Side-chain recognition at the sheet edge of a DUF1292 protein

An exposed β-strand edge poses a double chemical problem. Its backbone groups need hydrogen-bond partners in a precise register, while the surface beside it mixes nonpolar side chains with charged ones that are costly to strip of water. Here the site belongs to a DUF1292 domain-containing protein from Eggerthia catenaformis, and the binder is a 74-residue miniprotein.

Target sequence: MPKQIQTMTFDNKTYEIIGIFEYEEKEYIALLTNDKKEDVYLFEYYQENNHYELFDIPDDIFDDVAEEFEFIVENQLFD

Starting binder: NLRIVVDEDRNIFRAEVGGEVVEREINLTSSSVEEMEAFRDEFLAELRARGFSEENIRVVRAIIDSLIAAKARQ

In the starting model, the binder's first strand pairs with the target segment from Asn50 to Asp56, and its second helix lies across target Ile17, Leu31, Tyr41 and Phe43. Every structure and binding outcome here is a computed prediction, with no affinity measurement behind it. Each variant is made from, and compared with, the best design so far, called the parent. Mutations are always in the binder, and target residues are identified as such.

1. E55D shortens a helix glutamate that rests on target Tyr41, and S66A removes the hydroxyl from a serine lying against target Ile17. Predicted binding is essentially unchanged, and the parent stays. Asp55 has no lasting contact, and Ala66 only grazes target Glu16 and Ile17, which suggests that neither original contact contributes much.

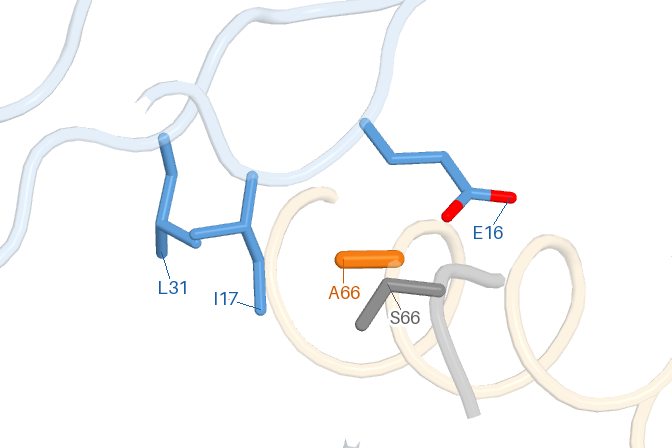
S66A beside target Glu16, Ile17 and Leu31, with the old side chain gray, the new one orange and target residues blue, as in all close-ups. In every panel, a dashed line is a polar contact in that particular model; a bond that most other predictions lack is treated as absent in the text.

2. V59N puts an amide in place of a valine touching target Pro2, Tyr41 and Phe43, while I63V trims an isoleucine touching target Leu31 and Leu54. The variant ranks better and becomes the parent. The binder shifts, with Asn59 on target Phe43 and Val63 on target Leu31 and Phe43. Ala62 now reaches target Tyr41, Ser66 moves from target Ile17 to Leu31, and Asp7 stops packing against target His51. The helix may seat more comfortably, though neither mutation can be credited alone.

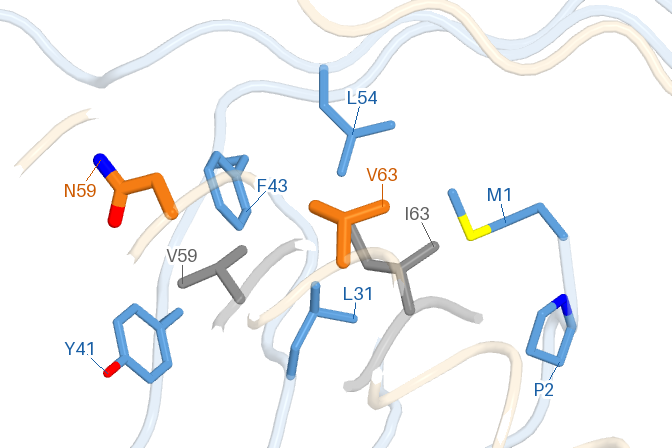
I63V and V59N with target Met1, Pro2, Leu31, Tyr41, Phe43 and Leu54.

3. A62F enlarges the alanine facing target Tyr41, and L67K places a charge on a leucine with no steady target contact. Predicted affinity falls steeply, and both are discarded. The complex cannot be modelled with confidence, so any explanation is tentative, but a phenyl ring may be too large for the space under the helix.

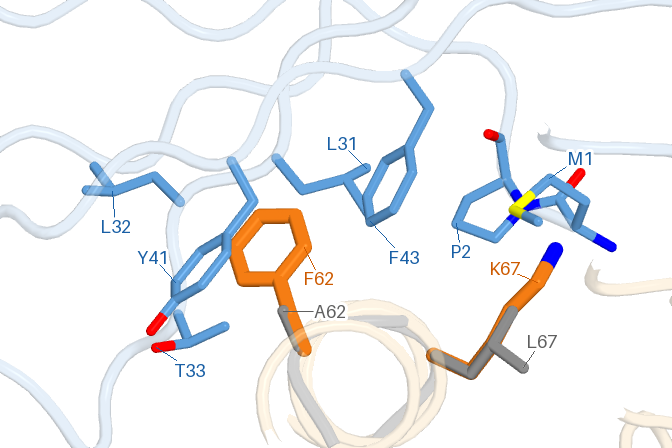
A62F and L67K, superimposed on the parent's pose, with target Met1, Pro2, Leu31, Leu32, Thr33, Tyr41 and Phe43.

4. I4V, E8D and R58V each shorten a side chain. Ile4 pairs through its backbone with target Leu54, Glu8 pairs with target Asn50 and leans on Tyr52, and Arg58 just brushes target Tyr41. The predicted effect is strongly negative, so the parent is kept. No reliable binding geometry emerges, and the loss cannot be assigned among the three.

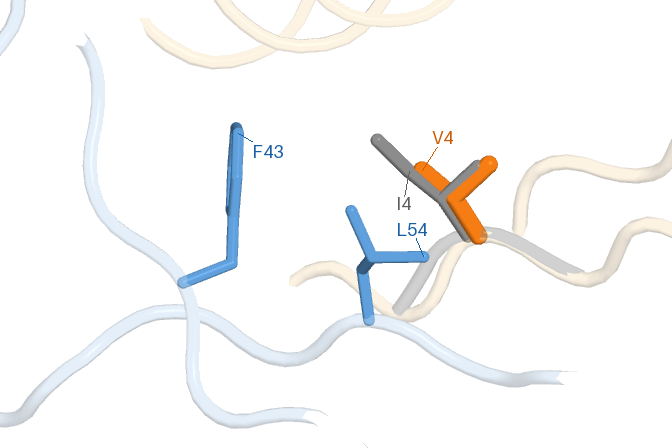
I4V beside target Phe43 and Leu54.

5. L2P, R3P and I4K rewrite the start of the binder. Leu2 and Ile4 form backbone hydrogen bonds with target Asp56 and Leu54 respectively, while Arg3 forms a salt bridge with target Glu53 and lies on Phe55. This variant ranks far worse and is dropped. In a different pose, Pro2 loses contact and Pro3 rests on target Glu53 and Phe55. Lys4 keeps its backbone pairing, touches target Phe10 and Phe43, and forms a salt bridge with target Asp11. Proline lacks an amide hydrogen and fits poorly in a paired strand, which probably outweighs the new contacts.

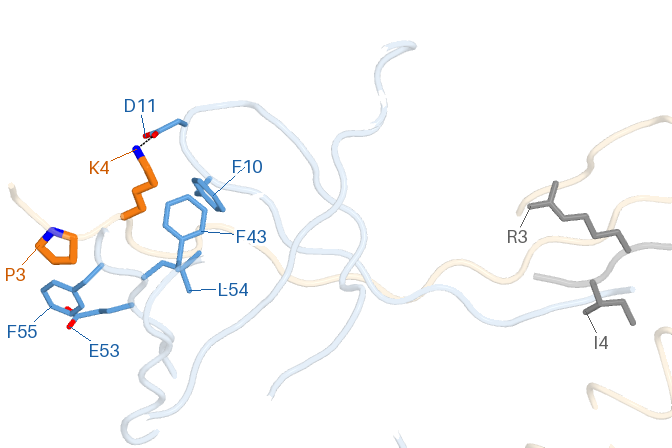
I4K and R3P, with the parent superimposed on the variant's pose, near target Phe10, Asp11, Phe43, Glu53, Leu54 and Phe55.

6. L67W enlarges a helix leucine that has no consistent target partner, and A69N extends an alanine that skims target Glu16. Predicted affinity holds about level, leaving the parent in place. Trp67 reaches target Met1, Pro2 and Tyr52, and Asn69 hydrogen-bonds to target Asn34. These additions may only repay their cost in lost hydration and mobility.

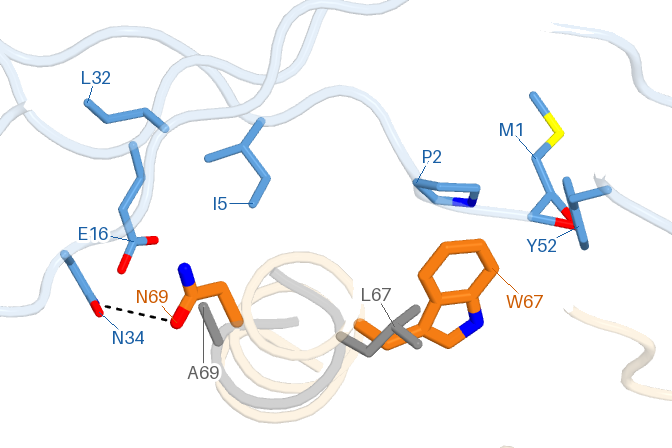
A69N and L67W with target Met1, Pro2, Ile5, Glu16, Leu32, Asn34 and Tyr52.

7. N1Q lengthens the terminal residue, whose backbone hydrogen-bonds to target Asp56, and R58E reverses the charge of the arginine that brushes target Tyr41. The pair is predicted to boost binding and is carried forward. Gln1 lies on target Phe55 and hydrogen-bonds to the backbone of target Asp56. Glu58 packs against target Tyr41 and forms a hydrogen bond with it, as suits a carboxylate beside a phenol. Either new arrangement could account for the gain.

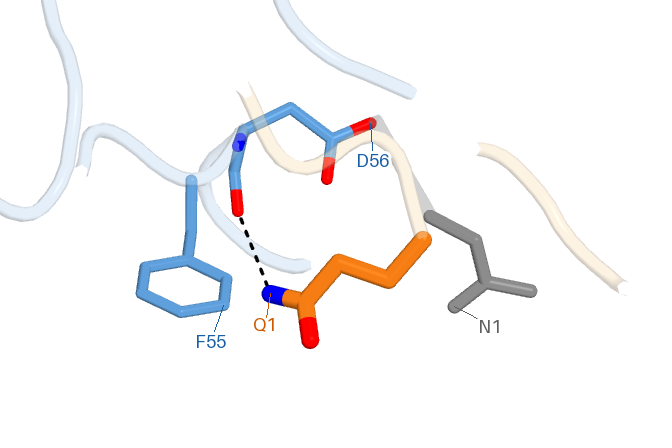
N1Q beside target Phe55 and Asp56.

8. V5W, E58L and N59I add nonpolar bulk. In the parent, Val5 touches target Glu53, Glu58 hydrogen-bonds to target Tyr41, and Asn59 rests on target Phe43. Predicted binding is greatly reduced, and none is retained. The binder finds no dependable pose. Leucine cannot reproduce the side-chain hydrogen bond of Glu58, but crowding by tryptophan or isoleucine is also possible.

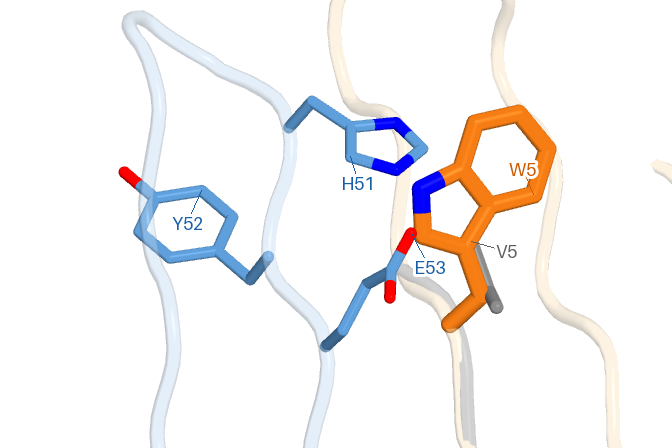
V5W, superimposed on the parent's pose, with target His51, Tyr52 and Glu53.

9. E8Q neutralizes a loop glutamate that pairs with target Asn50 and touches Tyr52, and R73Q neutralizes an arginine bridged to target Glu16. The variant ranks about the same, and the parent stands. Gln8 preserves the glutamate's contacts, while Gln73 no longer engages the target. Both charges appear dispensable, perhaps because water screens them at the margins of the interface.

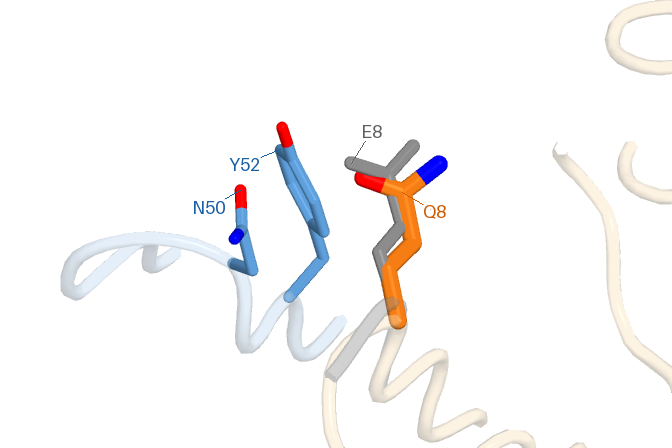
E8Q beside target Asn50 and Tyr52.

10. L2W and I4F place aromatic rings on the residues whose backbones pair with target Asp56 and Leu54. Together they are predicted to diminish binding sharply, and they are set aside. With no credible complex to inspect, one can only suggest that the rings obstruct the close approach that strand pairing requires.

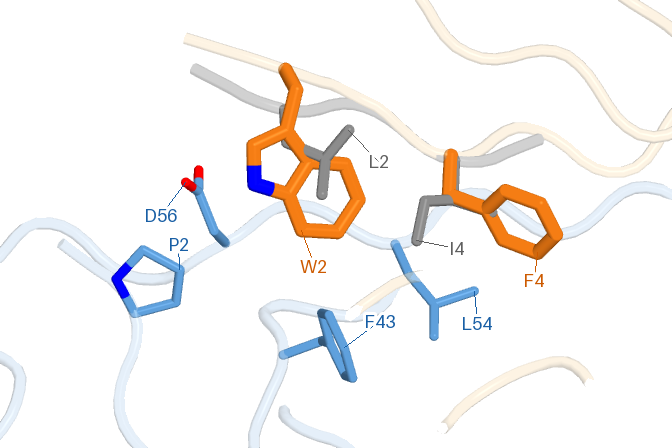
L2W and I4F, superimposed on the parent's pose, with target Pro2, Phe43, Leu54 and Asp56.

11. R3Y replaces the arginine that engages target Glu53 and Phe55, and R73E reverses the charge opposite target Glu16. Predicted affinity falls a long way, so the parent remains. Tyr3 still touches both partners, with a hydrogen bond replacing the salt bridge, and Glu73 lies against target Gln6. The pose shifts, and Gln1, Leu2 and Glu8 lose their packing on the target. Since variant 9 tolerates a neutral residue 73, the likelier causes are the loss of Arg3 or an added negative charge near an acidic target.

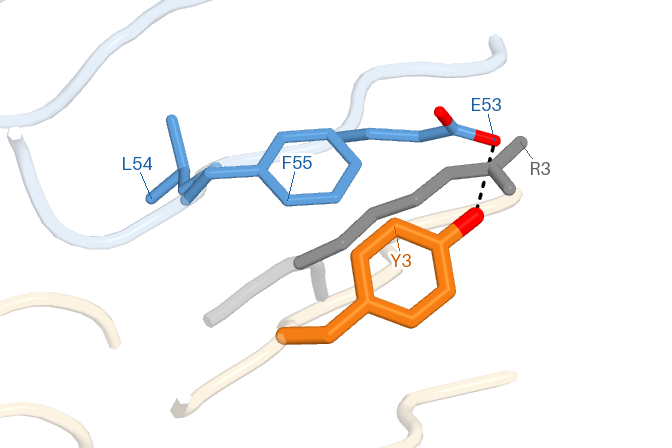
R3Y beside target Glu53, Leu54 and Phe55.

12. V5P changes the strand valine next to target Glu53, and E55K reverses the charge of a glutamate that now touches target Met1 and Pro2. The variant ranks far worse and is not kept. Its placement on the target is uncertain. A proline in mid-strand probably distorts the binder's own sheet, although a contribution from the lysine cannot be excluded.

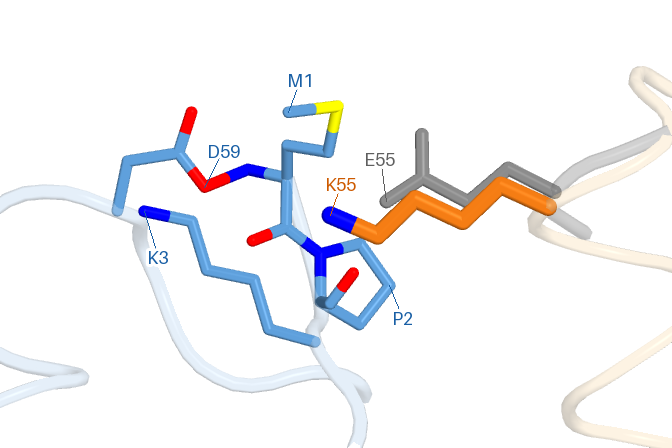
E55K, superimposed on the parent's pose, with target Met1, Pro2, Lys3 and Asp59.

13. A62V, D65Y and S66V alter neighboring helix positions. Ala62 touches target Tyr41, Asp65 has no stable partner, and Ser66 touches target Leu31. Predicted binding is improved, making this the new parent. Val62 covers target Leu31, Thr33 and Tyr41, and Val66 covers target Glu16, Ile17 and Leu31. Tyr65 lies over target Thr33 and Asp35 and hydrogen-bonds to target Asn34. Glu58 and Arg61 gain salt bridges with target Lys36 and Asp35 respectively, and Asp7 again packs against target His51. The mutations plausibly act together, filling space over the nonpolar patch and removing a carboxylate near an acidic loop.

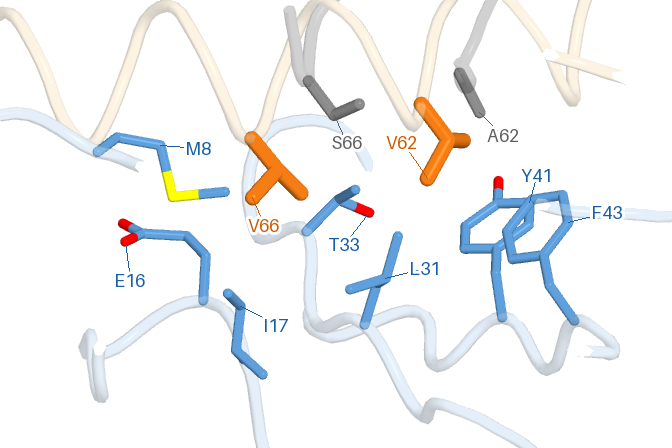
A62V and S66V with target Met8, Glu16, Ile17, Leu31, Thr33, Tyr41 and Phe43.

14. V6E introduces a charge at a valine that pairs with target Tyr52 and packs against its ring and that of target Phe10. N59V restores the original valine beside target Phe43. The predicted effect is negative and large, and the parent is retained. No trustworthy pose is found. Because the starting design accommodates Val59, suspicion falls mainly on a carboxylate forced among aromatic rings.

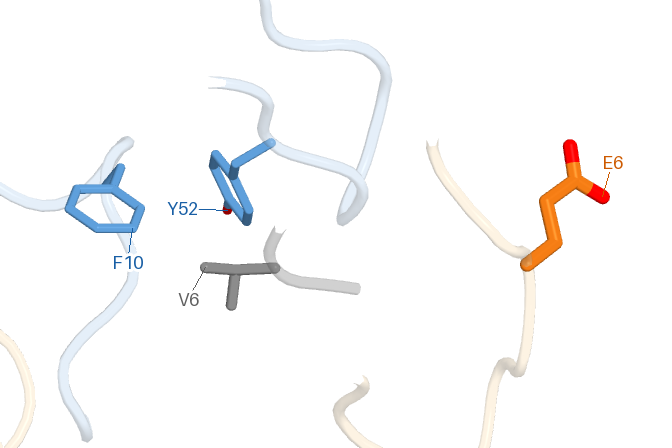
V6E, superimposed on the parent's pose, with target Phe10 and Tyr52.

15. L2I moves the branch point of the residue paired with target Asp56, V63I enlarges the valine on target Phe43, and L67W replaces a leucine that now touches target Met8 and Phe10. Predicted binding is much reduced, and the variant is dropped. Ile2 keeps its contacts, Ile63 adds target Leu54, and Trp67 moves to target Tyr52. As the binder shifts, Tyr65 gains target Phe10 and Tyr15, but Glu58 loses its salt bridge and Asp7 its packing on target His51. Tryptophan seems tolerated in variant 6, so the difficulty may be the combined bulk in a more closely fitted interface.

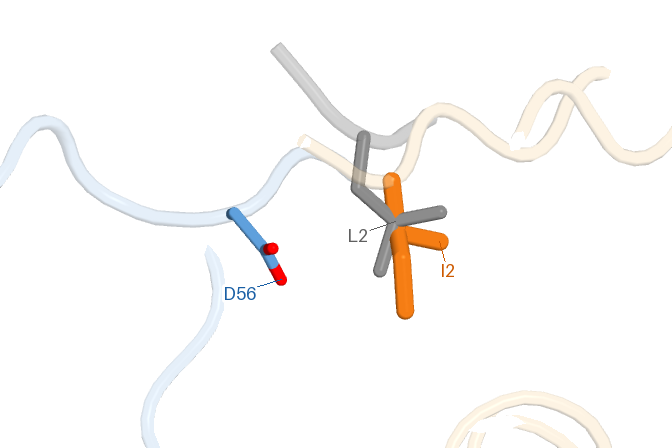
L2I beside target Asp56.

16. A15M changes a second-strand alanine with no regular target contact, and V62E charges the valine over target Leu31, Thr33 and Tyr41. The variant ranks worse, so the parent stays. Met15 remains out of contact, and Glu62 keeps the valine's neighbors. The pose moves, however, and the salt bridges of Glu58 and Arg61 disappear, along with the hydrogen bond to target Tyr41. Partial burial of a carboxylate is the likely cost.

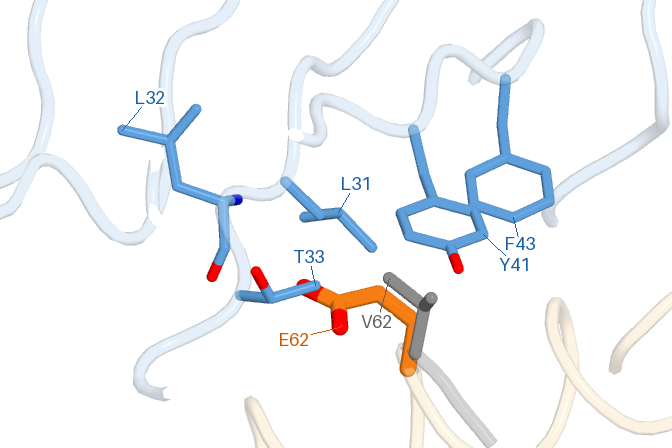
V62E with target Leu31, Leu32, Thr33, Tyr41 and Phe43.

17. L2H replaces the leucine paired with target Asp56, and R3E reverses the charge that faces target Glu53. Predicted affinity falls markedly, and neither is adopted. The modelled complex is too uncertain to yield contacts. Repulsion between Glu3 and target Glu53 is a reasonable inference, though the histidine is not tested separately.

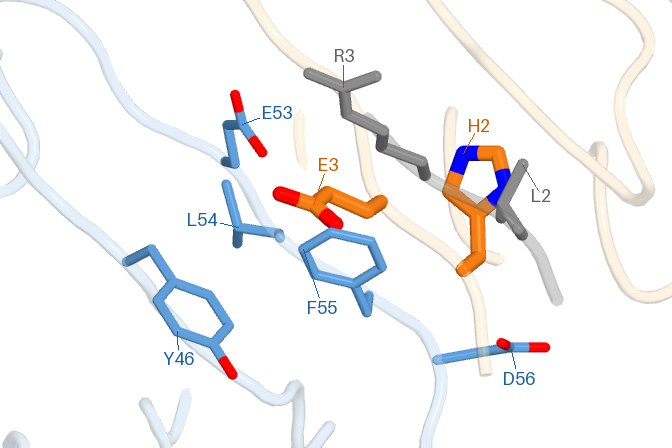
L2H and R3E, superimposed on the parent's pose, with target Tyr46, Glu53, Leu54, Phe55 and Asp56.

18. Y65R replaces the tyrosine that contacts target Thr33, Asn34 and Asp35, and R73D puts an acid in place of the arginine bridged to target Glu16. This pair is predicted to diminish binding, and the parent is kept. Arg65 forms salt bridges with target Glu16 and Asp35 but gives up the contacts with Thr33 and Asn34, while Asp73 has no steady partner. Exposed ion pairs may be a poor exchange for a fitted ring, though the new acid could share the blame.

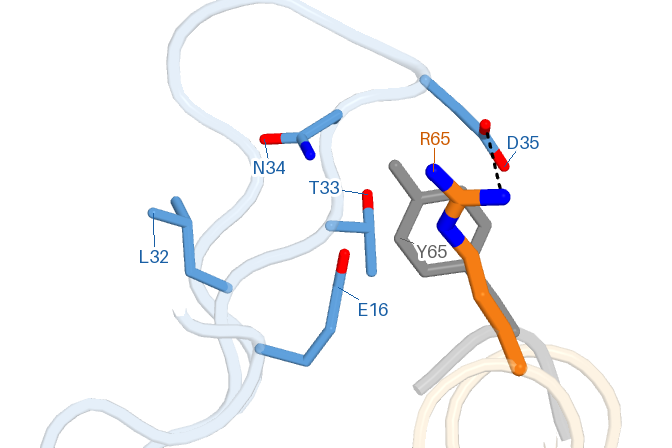
Y65R with target Glu16, Leu32, Thr33, Asn34 and Asp35.

The best design overall is variant 13, which carries N1Q, R58E, V59N, A62V, I63V, D65Y and S66V. It ranks far better than the starting binder, and its interface is predicted with confidence.

Final binder: QLRIVVDEDRNIFRAEVGGEVVEREINLTSSSVEEMEAFRDEFLAELRARGFSEENIENVRVVIYVLIAAKARQ

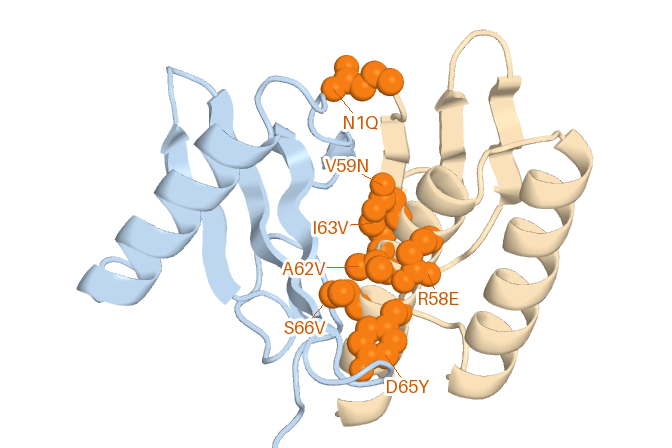
The whole final complex, with the target pale blue, the binder pale orange and side chains that differ from the start as orange spheres.

The predictions favor, first, an undisturbed strand in which the backbones of binder Leu2, Ile4, Val6 and Glu8 pair with target Asp56, Leu54, Tyr52 and Asn50. Aliphatic side chains suit positions 2, 4 and 6, the last lying against target Phe10 and Tyr52. Arginine at position 3 complements target Glu53 and Phe55, and glutamine at position 1 extends the contact. Every variant that alters positions 2 to 6 ranks far worse, although each carries more than one mutation.

On the binder's helix, the predictions favor compact side chains over target Ile17, Leu31, Tyr41 and Phe43: valines at 62, 63 and 66, with asparagine at 59 and Leu67 alongside, against target Met8 and Phe10. At the polar rim, they favor glutamate at 58 for target Tyr41 and Lys36, arginine at 61 for target Asp35, and tyrosine at 65 across target Thr33 to Asp35. The charges at binder positions 8 and 73 appear optional.

The features to avoid, as far as these combined mutations reveal, are proline or large rings in the pairing strand, excess bulk beneath the helix, and carboxylates at binder positions 3, 6, 62 and possibly 73, where they would face acidic or nonpolar target surface.